# Mutating a nanobody against a glyoxalase-like protein

The target was the glyoxalase-like domain-containing protein of *Butyricicoccus* sp.

Target sequence: MTLSNIIALQTLESWQGFISKPADAILLGHNAAEIYFEEDDLDRFLVRLAAWPDIRYVHPLKKHRWGQRVVRFYDPDGHIIEVGENITTVVRRFLAGGMTVAQAAKRMDVPEAFIRSHREDAL

Starting nanobody, numbered sequentially along the chain: QVQLVESGGGLVRTGGSLRLSCAASGSIASHLAMKWYRQAPGLQREWIATIAIDLENIYASSVEGRFTGSRENEETVYLYLNNLEPEDTAVYYCEVTNIDTADGYWGQGTQVTVSS

The predicted pose of the binder on its target:
Amino acid sequence: MTLSNIIALQTLESWQGFISKPADAILLGHNAAEIYFEEDDLDRFLVRLAAWPDIRYVHPLKKHRWGQRVVRFYDPDGHIIEVGENITTVVRRFLAGGMTVAQAAKRMDVPEAFIRSHREDAL
Amino acid sequence: QVQLVESGGGLVRTGGSLRLSCAASGSIASHLAMKWYRQAPGLQREWIATIAIDLENIYASSVEGRFTGSRENEETVYLYLNNLEPEDTAVYYCEVTNIDTADGYWGQGTQVTVSS
């Protein structure tokens, strides 16, 4: 199964064959990598995540220094999944909270043009 | 801080029905999914149902079609146990996970016993 043009999923058995390694040399749950997604409505995602039975969090909801909220959890095979707010949502939240473009740019450590481009985006 | 109290357990015959309730107190308005688990003696705790305000209820395959959840309000949910079998004998727990801290809050459990 393929998740994208550059990412594929393998069974443990097929992976052993492809890399010529026994099962005990294939380490799951090693915390060394992640797959990152952005979510337009992170609050709704967090409710759906908490509704899953026996979800294993890497860490609970936290905020990066640039104001983006993120959560990390393990998939069933122990891969780390990160889900974060769409960055446009973060920009719009700072501006709606009363920051100027210059203030938001300084807060997020980005150029003012970056802020303006995400302020003016339309669907 | 959240406190959860289950009630409604008891002794019923095979084929019988019970209504369990889970009442939450504290600040849980943003965490609207209450989950039901059960634990039979000597077994691992088993998830059986999730009841959420903005999501459809979901059920484990072992109880789907026999158990139905409903929500009375933001703080109280019910689990209707129908067509009970001796294998349903367990302590039933409700649980809520704080979505900000990932802390789980559990009730003390209510015993359900199904006699043959």
């Amino acid at each position: 199964m393929t998740l994208s043009n550059i990412i594929a999923l393998q069974t443990l058995e097929s992976w052993q064959g492809f890399i010529s390694k026994p099962a005990d040399a294939i380490l799951l749950g090693h915390n060394a990598a992640e797959i990152y997604f952005e979510e337009d409505d992170l609050d709704r995602f967090l409710v759906r995540l908490a509704a899953w039975p026996d979800i294993r969090y890497v860490h609970p909801l936290k905020k990066h220094r640039w104001g983006q909220r993120v959560v990390r959890f393990y998939d069933p095979d122990g891969h780390i999944i990160e889900v974060g707010e769409n960055i446009t949502t973060v920009v719009r939240r700072f501006l709606a909270g009363g920051m100027t473009v210059a203030q938001a740019a300084k807060r997020m450590d980005v150029p003012e043009a970056f802020i303006r481009s995400h302020r003016e985006d339309a669907l | 801080q959240v406190q959860l109290v289950e009630s409604g357990g008891g002794l019923v015959r095979t084929g019988g029905s019970l209504r369990l309730s889970c009442a939450a107190s504290g600040s849980i308005a943003s965490h609207l999914a209450m989950k039901w688990y059960r634990q039979a003696p000597g077994l691992q705790r088993e998830w059986i149902a999730t009841i959420a305000i903005d999501l459809e209820n979901i059920y484990a395959s072992s109880v789907e079609g026999r158990f139905t959840g409903s929500r009375e309000n933001e703080e109280t949910v019910y689990l209707y146990l129908n067509n009970l079998e001796p294998e349903d004998t367990a302590v039933y727990y409700c649980e809520v996970t704080n979505i900000d801290t990932a802390d789980g809050y559990w009730g003390q459990g209510t015993q359900v016993t199904v006699s043959s």

All structures and binding changes described here were predicted by computation, not observed in experiments.

## Framework position 35 and the surrounding loops

In round 1, the K35R+L55Y+D100P variant was predicted to bind less tightly than the starting nanobody, which remained the working design. The binder's K35 had hydrogen-bonded to the backbone of target A50 and W52. Its L55, in CDR2, had rested against target R48, and its D100, in CDR3, had grazed target P60 and L61. The variant could not be placed reliably, and no single mutation could be blamed.

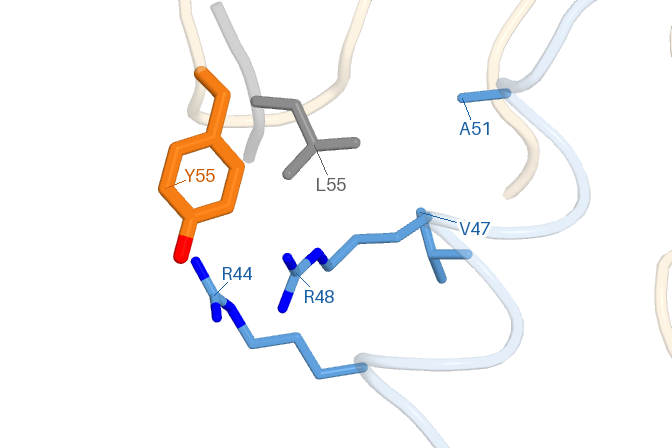
L55Y overlaid on the earlier pose, with the old side chain gray, the new one orange, and target R44, V47, R48 and A51 blue. In every panel, a dashed line is a polar contact in that particular model; some don't hold up in repeat predictions, and the text doesn't count them.

Taken on its own, K35Q appeared to disfavor binding in the round 2 prediction. No dependable complex emerged. Glutamine can donate hydrogen bonds, but it is neutral and shorter than lysine, so it may have served the target's backbone carbonyls poorly.

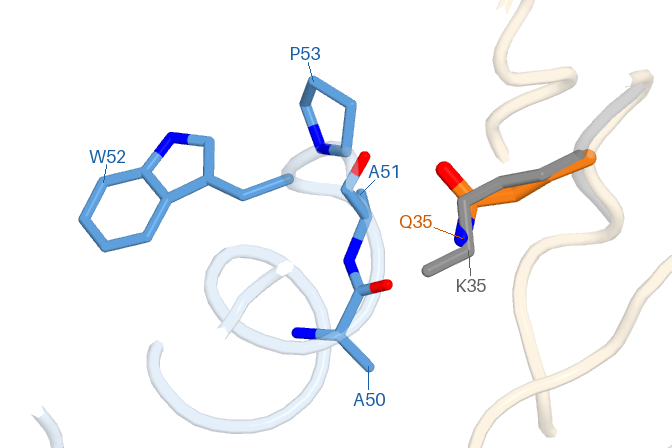
K35Q overlaid on the earlier pose, beside target A50, A51, W52 and P53.

With T101V engineered into CDR3 in round 3, the nanobody was predicted to be a looser partner. The threonine had only brushed target P60, and the variant's placement was uncertain, so the contacts did not explain the loss.

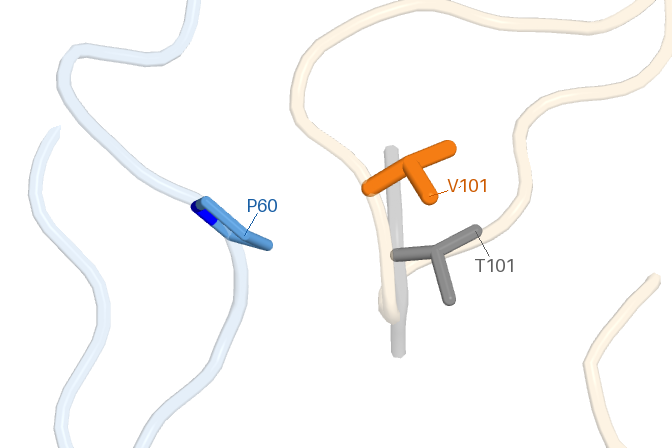
T101V beside target P60.

Round 4 brought A33G, in CDR1, which worsened modeled binding. The alanine had sat against target A51. The new arrangement was unresolved, but glycine probably gave up that small nonpolar contact and made the backbone more flexible.

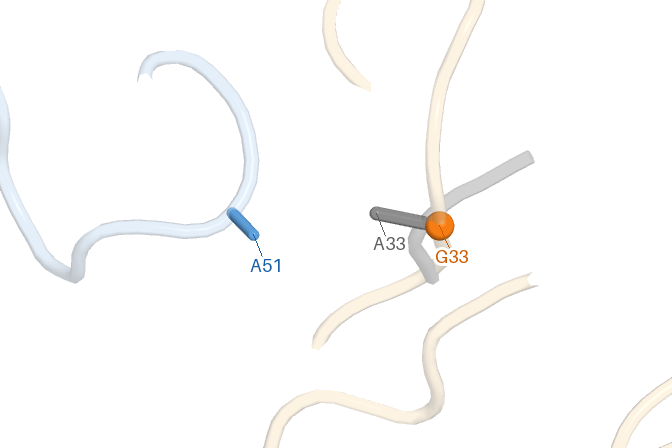
A33G overlaid on the earlier pose, beside target A51.

Modeling in round 5 suggested that K35R loosened binding relative to the working design. Arginine kept the positive charge, yet gave no convincing complex. Charge alone therefore seemed insufficient: lysine's compact amino group may fit the backbone of target A50 and W52 better than a broad, flat guanidinium group.

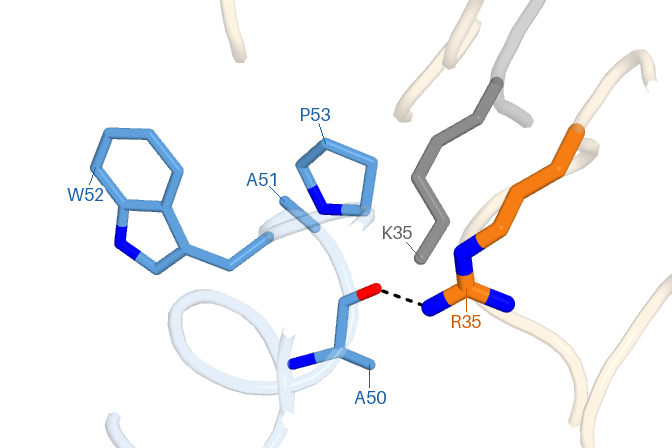
K35R beside target A50, A51, W52 and P53.

In round 6, the K35L+D100M+T101W variant was computed to bind less tightly than the working design. Its contacts could not be assigned. A leucine side chain cannot make lysine's hydrogen bonds, a plausible cause, though the two larger CDR3 residues near target P60 may also have contributed.

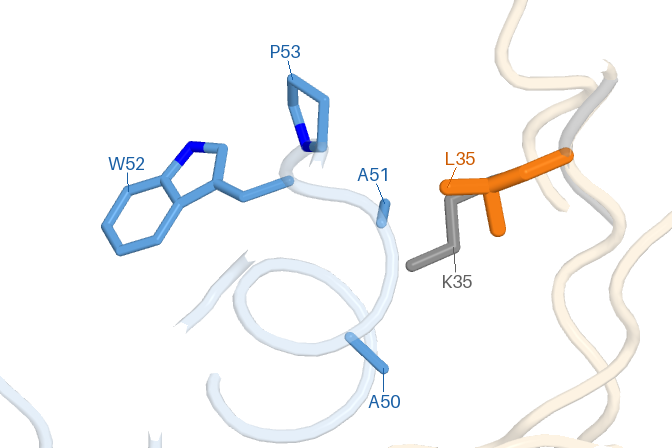
K35L overlaid on the earlier pose, beside target A50, A51, W52 and P53.

## Along the target helix

By itself, I99F in CDR3 appeared to disfavor modeled binding in round 7. Isoleucine had leaned on L46 in the target's helix, and the variant found no clear binding position. Both side chains are hydrophobic, so the ring's size or shape was the likelier problem.

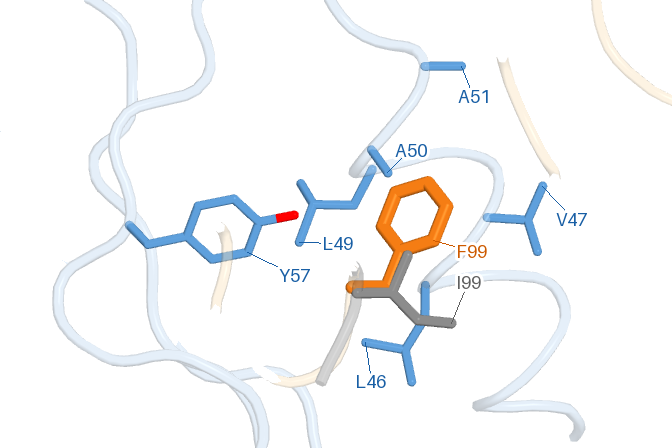
I99F overlaid on the earlier pose, beside target L46, V47, L49, A50, A51 and Y57.

Introducing T50M+T97A+I99N in round 8 made the nanobody a looser predicted partner. Binder T50, in CDR2, had both touched target A51 and hydrogen-bonded to its backbone, while T97, in CDR3, had skimmed target A50 and Y57. The new geometry was unclear. Losing the hydroxyl at position 50 or putting a polar amide beside target L46 could each have been costly.

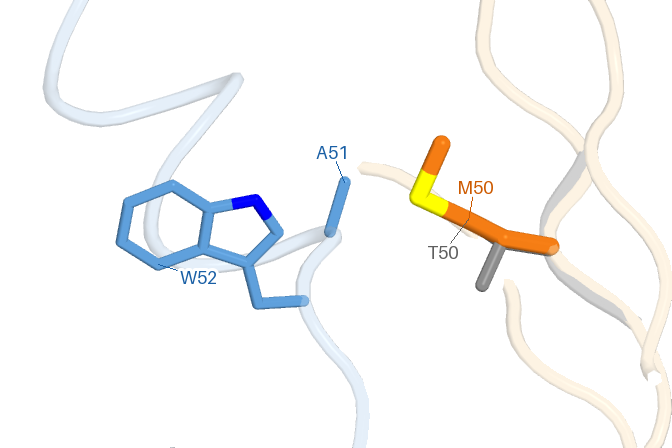
T50M overlaid on the earlier pose, beside target A51 and W52.

Round 9 tried T50Y, which worsened predicted binding. No trustworthy structure resulted. Tyrosine carries its hydroxyl much farther out than threonine, probably too far to preserve the bond to target A51. The working design was still the starting sequence.

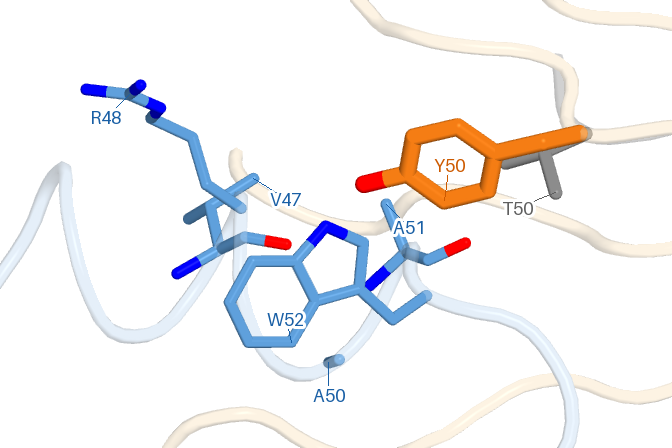
T50Y overlaid on the earlier pose, beside target V47, R48, A50, A51 and W52.

## The CDRs and the target's loops

In round 10, the modeled complex suggested that D100S tightened binding, and it entered the working design. Where aspartate had only grazed the target, serine formed a backbone-to-backbone hydrogen bond with target L61. The side chain's role was presumably indirect, with a small, neutral residue letting the loop settle closer.

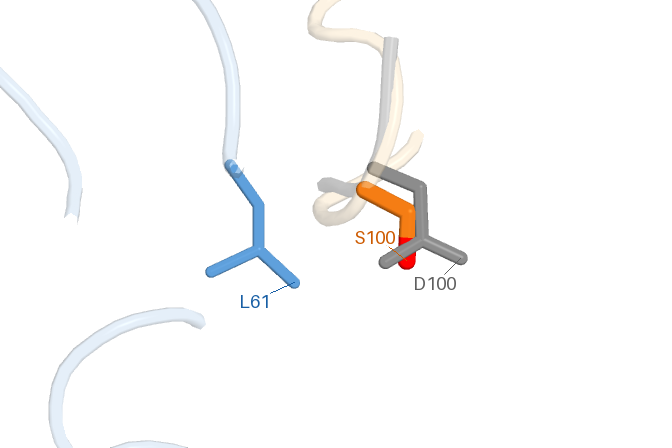
D100S beside target L61.

The K35Y+I58E+I99A variant of round 11 was predicted to bind far less tightly than this new working design. Binder K35 had bonded to the backbone of target A50, I58 in CDR2 had lain against target W52, and I99 had covered target L46 and V47. The variant had no reliable placement. It lost an amino group, put a charge at a nonpolar contact and shortened a hydrophobic side chain, and these effects could not be separated.

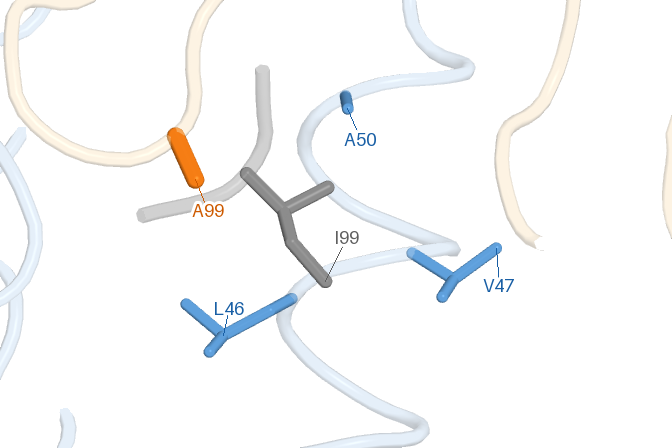
I99A overlaid on the earlier pose, beside target L46, V47 and A50.

Taken as a set, H31L+A33V+S100Y strongly favored predicted binding in round 12, and all three were carried forward. V33 reached target V47 and A50 as well as the A51 that alanine had touched. Y100 kept the backbone bond to target L61 and added packing against target L46 and L61. Position 31, in CDR1, made no lasting contact before or after. Fuller coverage of nonpolar surface was a likely explanation, although no mutation was tested alone.

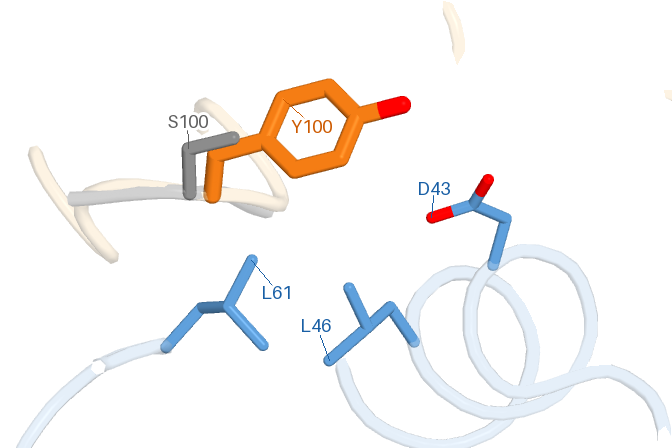
S100Y beside target D43, L46 and L61.

With A52L+D54E+A102L added in round 13, the nanobody became a tighter predicted partner and the new working design. In CDR2, L52 packed against target A51, which alanine had merely skimmed, while E54 lost the aspartate's faint contact with target R44. In CDR3, L102 spanned target Y57 and P60, whereas alanine in the preceding design had met only Y57. The longer leucines may have filled gaps.

Contacts also shifted elsewhere. Binder I58 gained packing on target A51 and W52, and Y100 on target D43. Binder V33 left target A51, and hydrogen bonds disappeared between K35 and the target W52 backbone and between framework Y37 and target D54. The gain may thus have involved a wider resettling.

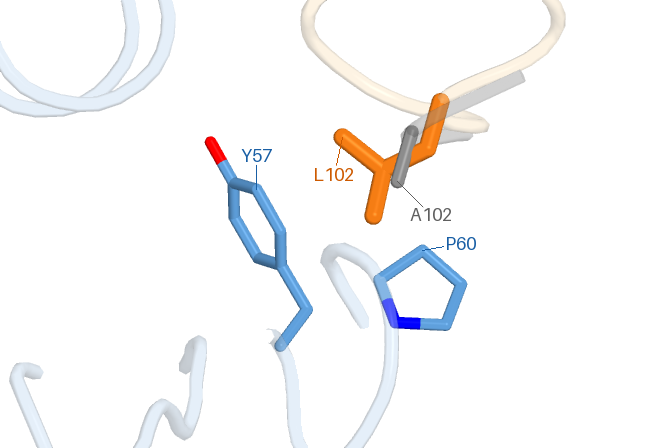
A102L beside target Y57 and P60.

## Binder positions 58 and 100

Round 14 brought V33I+I58F+Y100V, which greatly worsened computed binding. The variant could not be positioned with confidence. Valine probably could not match tyrosine's reach across target D43, L46 and L61. The enlarged residues may also have crowded the target, position 33 at V47 and A50, and position 58 at A51 and W52.

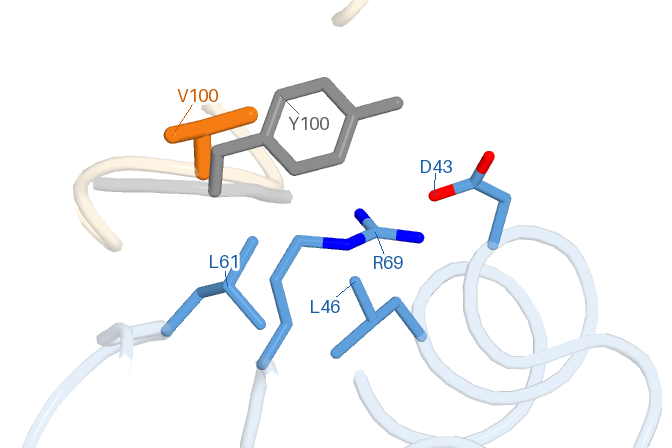
Y100V beside target D43, L46, L61 and R69.

Modeling in round 15 suggested that I58P+Y100S+L102G loosened binding greatly. No credible arrangement emerged. The mutations removed the ring lying on target L46 and L61 and the leucine covering target Y57 and P60, while proline may have distorted CDR2. Serine at position 100 had earlier improved on aspartate, but here it replaced tyrosine, a reminder that a mutation's value depends on what it displaces.

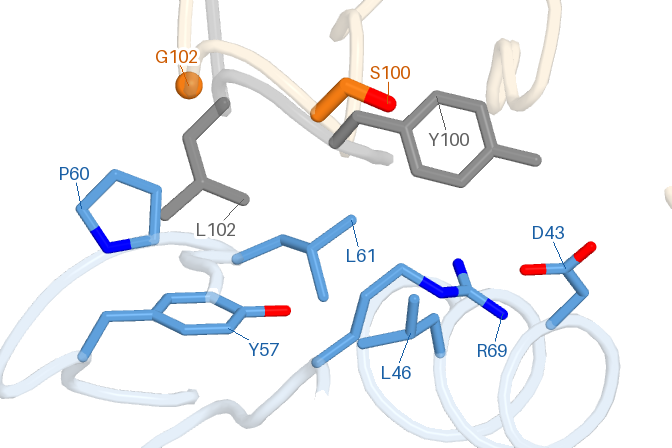
Y100S+L102G beside target D43, L46, Y57, P60, L61 and R69.

In round 16, the I58L variant was predicted to bind about as tightly as the working design, which kept I58. Leucine met the same target residues, A51 and W52, suggesting that this site accepted either branching pattern in an aliphatic side chain of that size.

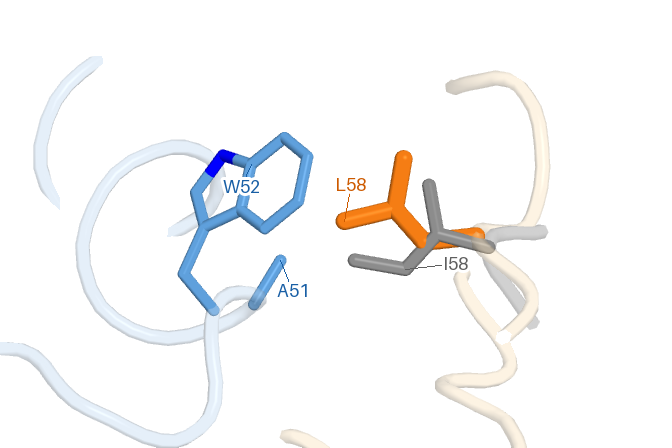
I58L beside target A51 and W52.

## The whole interface

The best design came from round 13 and carried H31L+A33V+A52L+D54E+D100Y+A102L relative to the start. It was predicted to bind far better than the starting nanobody, with moderate confidence in its modeled interface.

Final sequence: QVQLVESGGGLVRTGGSLRLSCAASGSIASLLVMKWYRQAPGLQREWIATILIELENIYASSVEGRFTGSRENEETVYLYLNNLEPEDTAVYYCEVTNIYTLDGYWGQGTQVTVSS

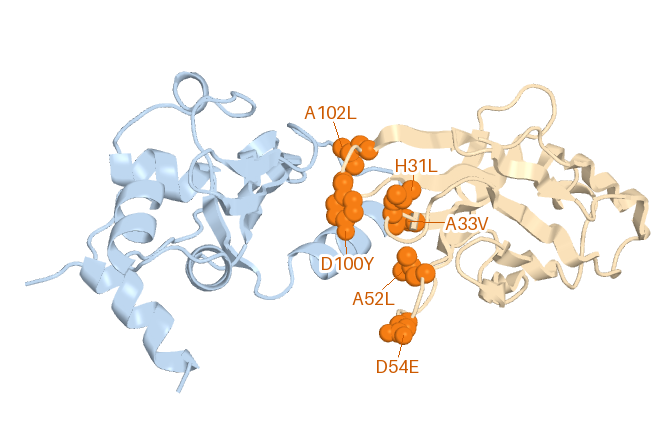
The final complex, with the target pale blue, the binder pale orange and side chains that differ from the start as orange spheres.

The predictions favored a binder that covered the target's nonpolar helix face, L46, V47, A50 and A51, with aliphatic side chains: V33, L52, I99, and isoleucine or leucine at 58. Along the target's loops, binder W47 met P53 and binder L102 met Y57 and P60. At binder position 100, the best design had a tyrosine spanning helix and loop, with its backbone bonded to target L61. Support for V33, L52, Y100 and L102 came only from combined mutations.

The predictions also favored keeping binder K35 and T50 as hydrogen-bond donors to the target backbone, and T101 for reasons the contacts left open. They disfavored every tested replacement of K35, even arginine, along with glycine at 33, tyrosine at 50, phenylalanine at 99, and combinations that stripped away several hydrophobic contacts.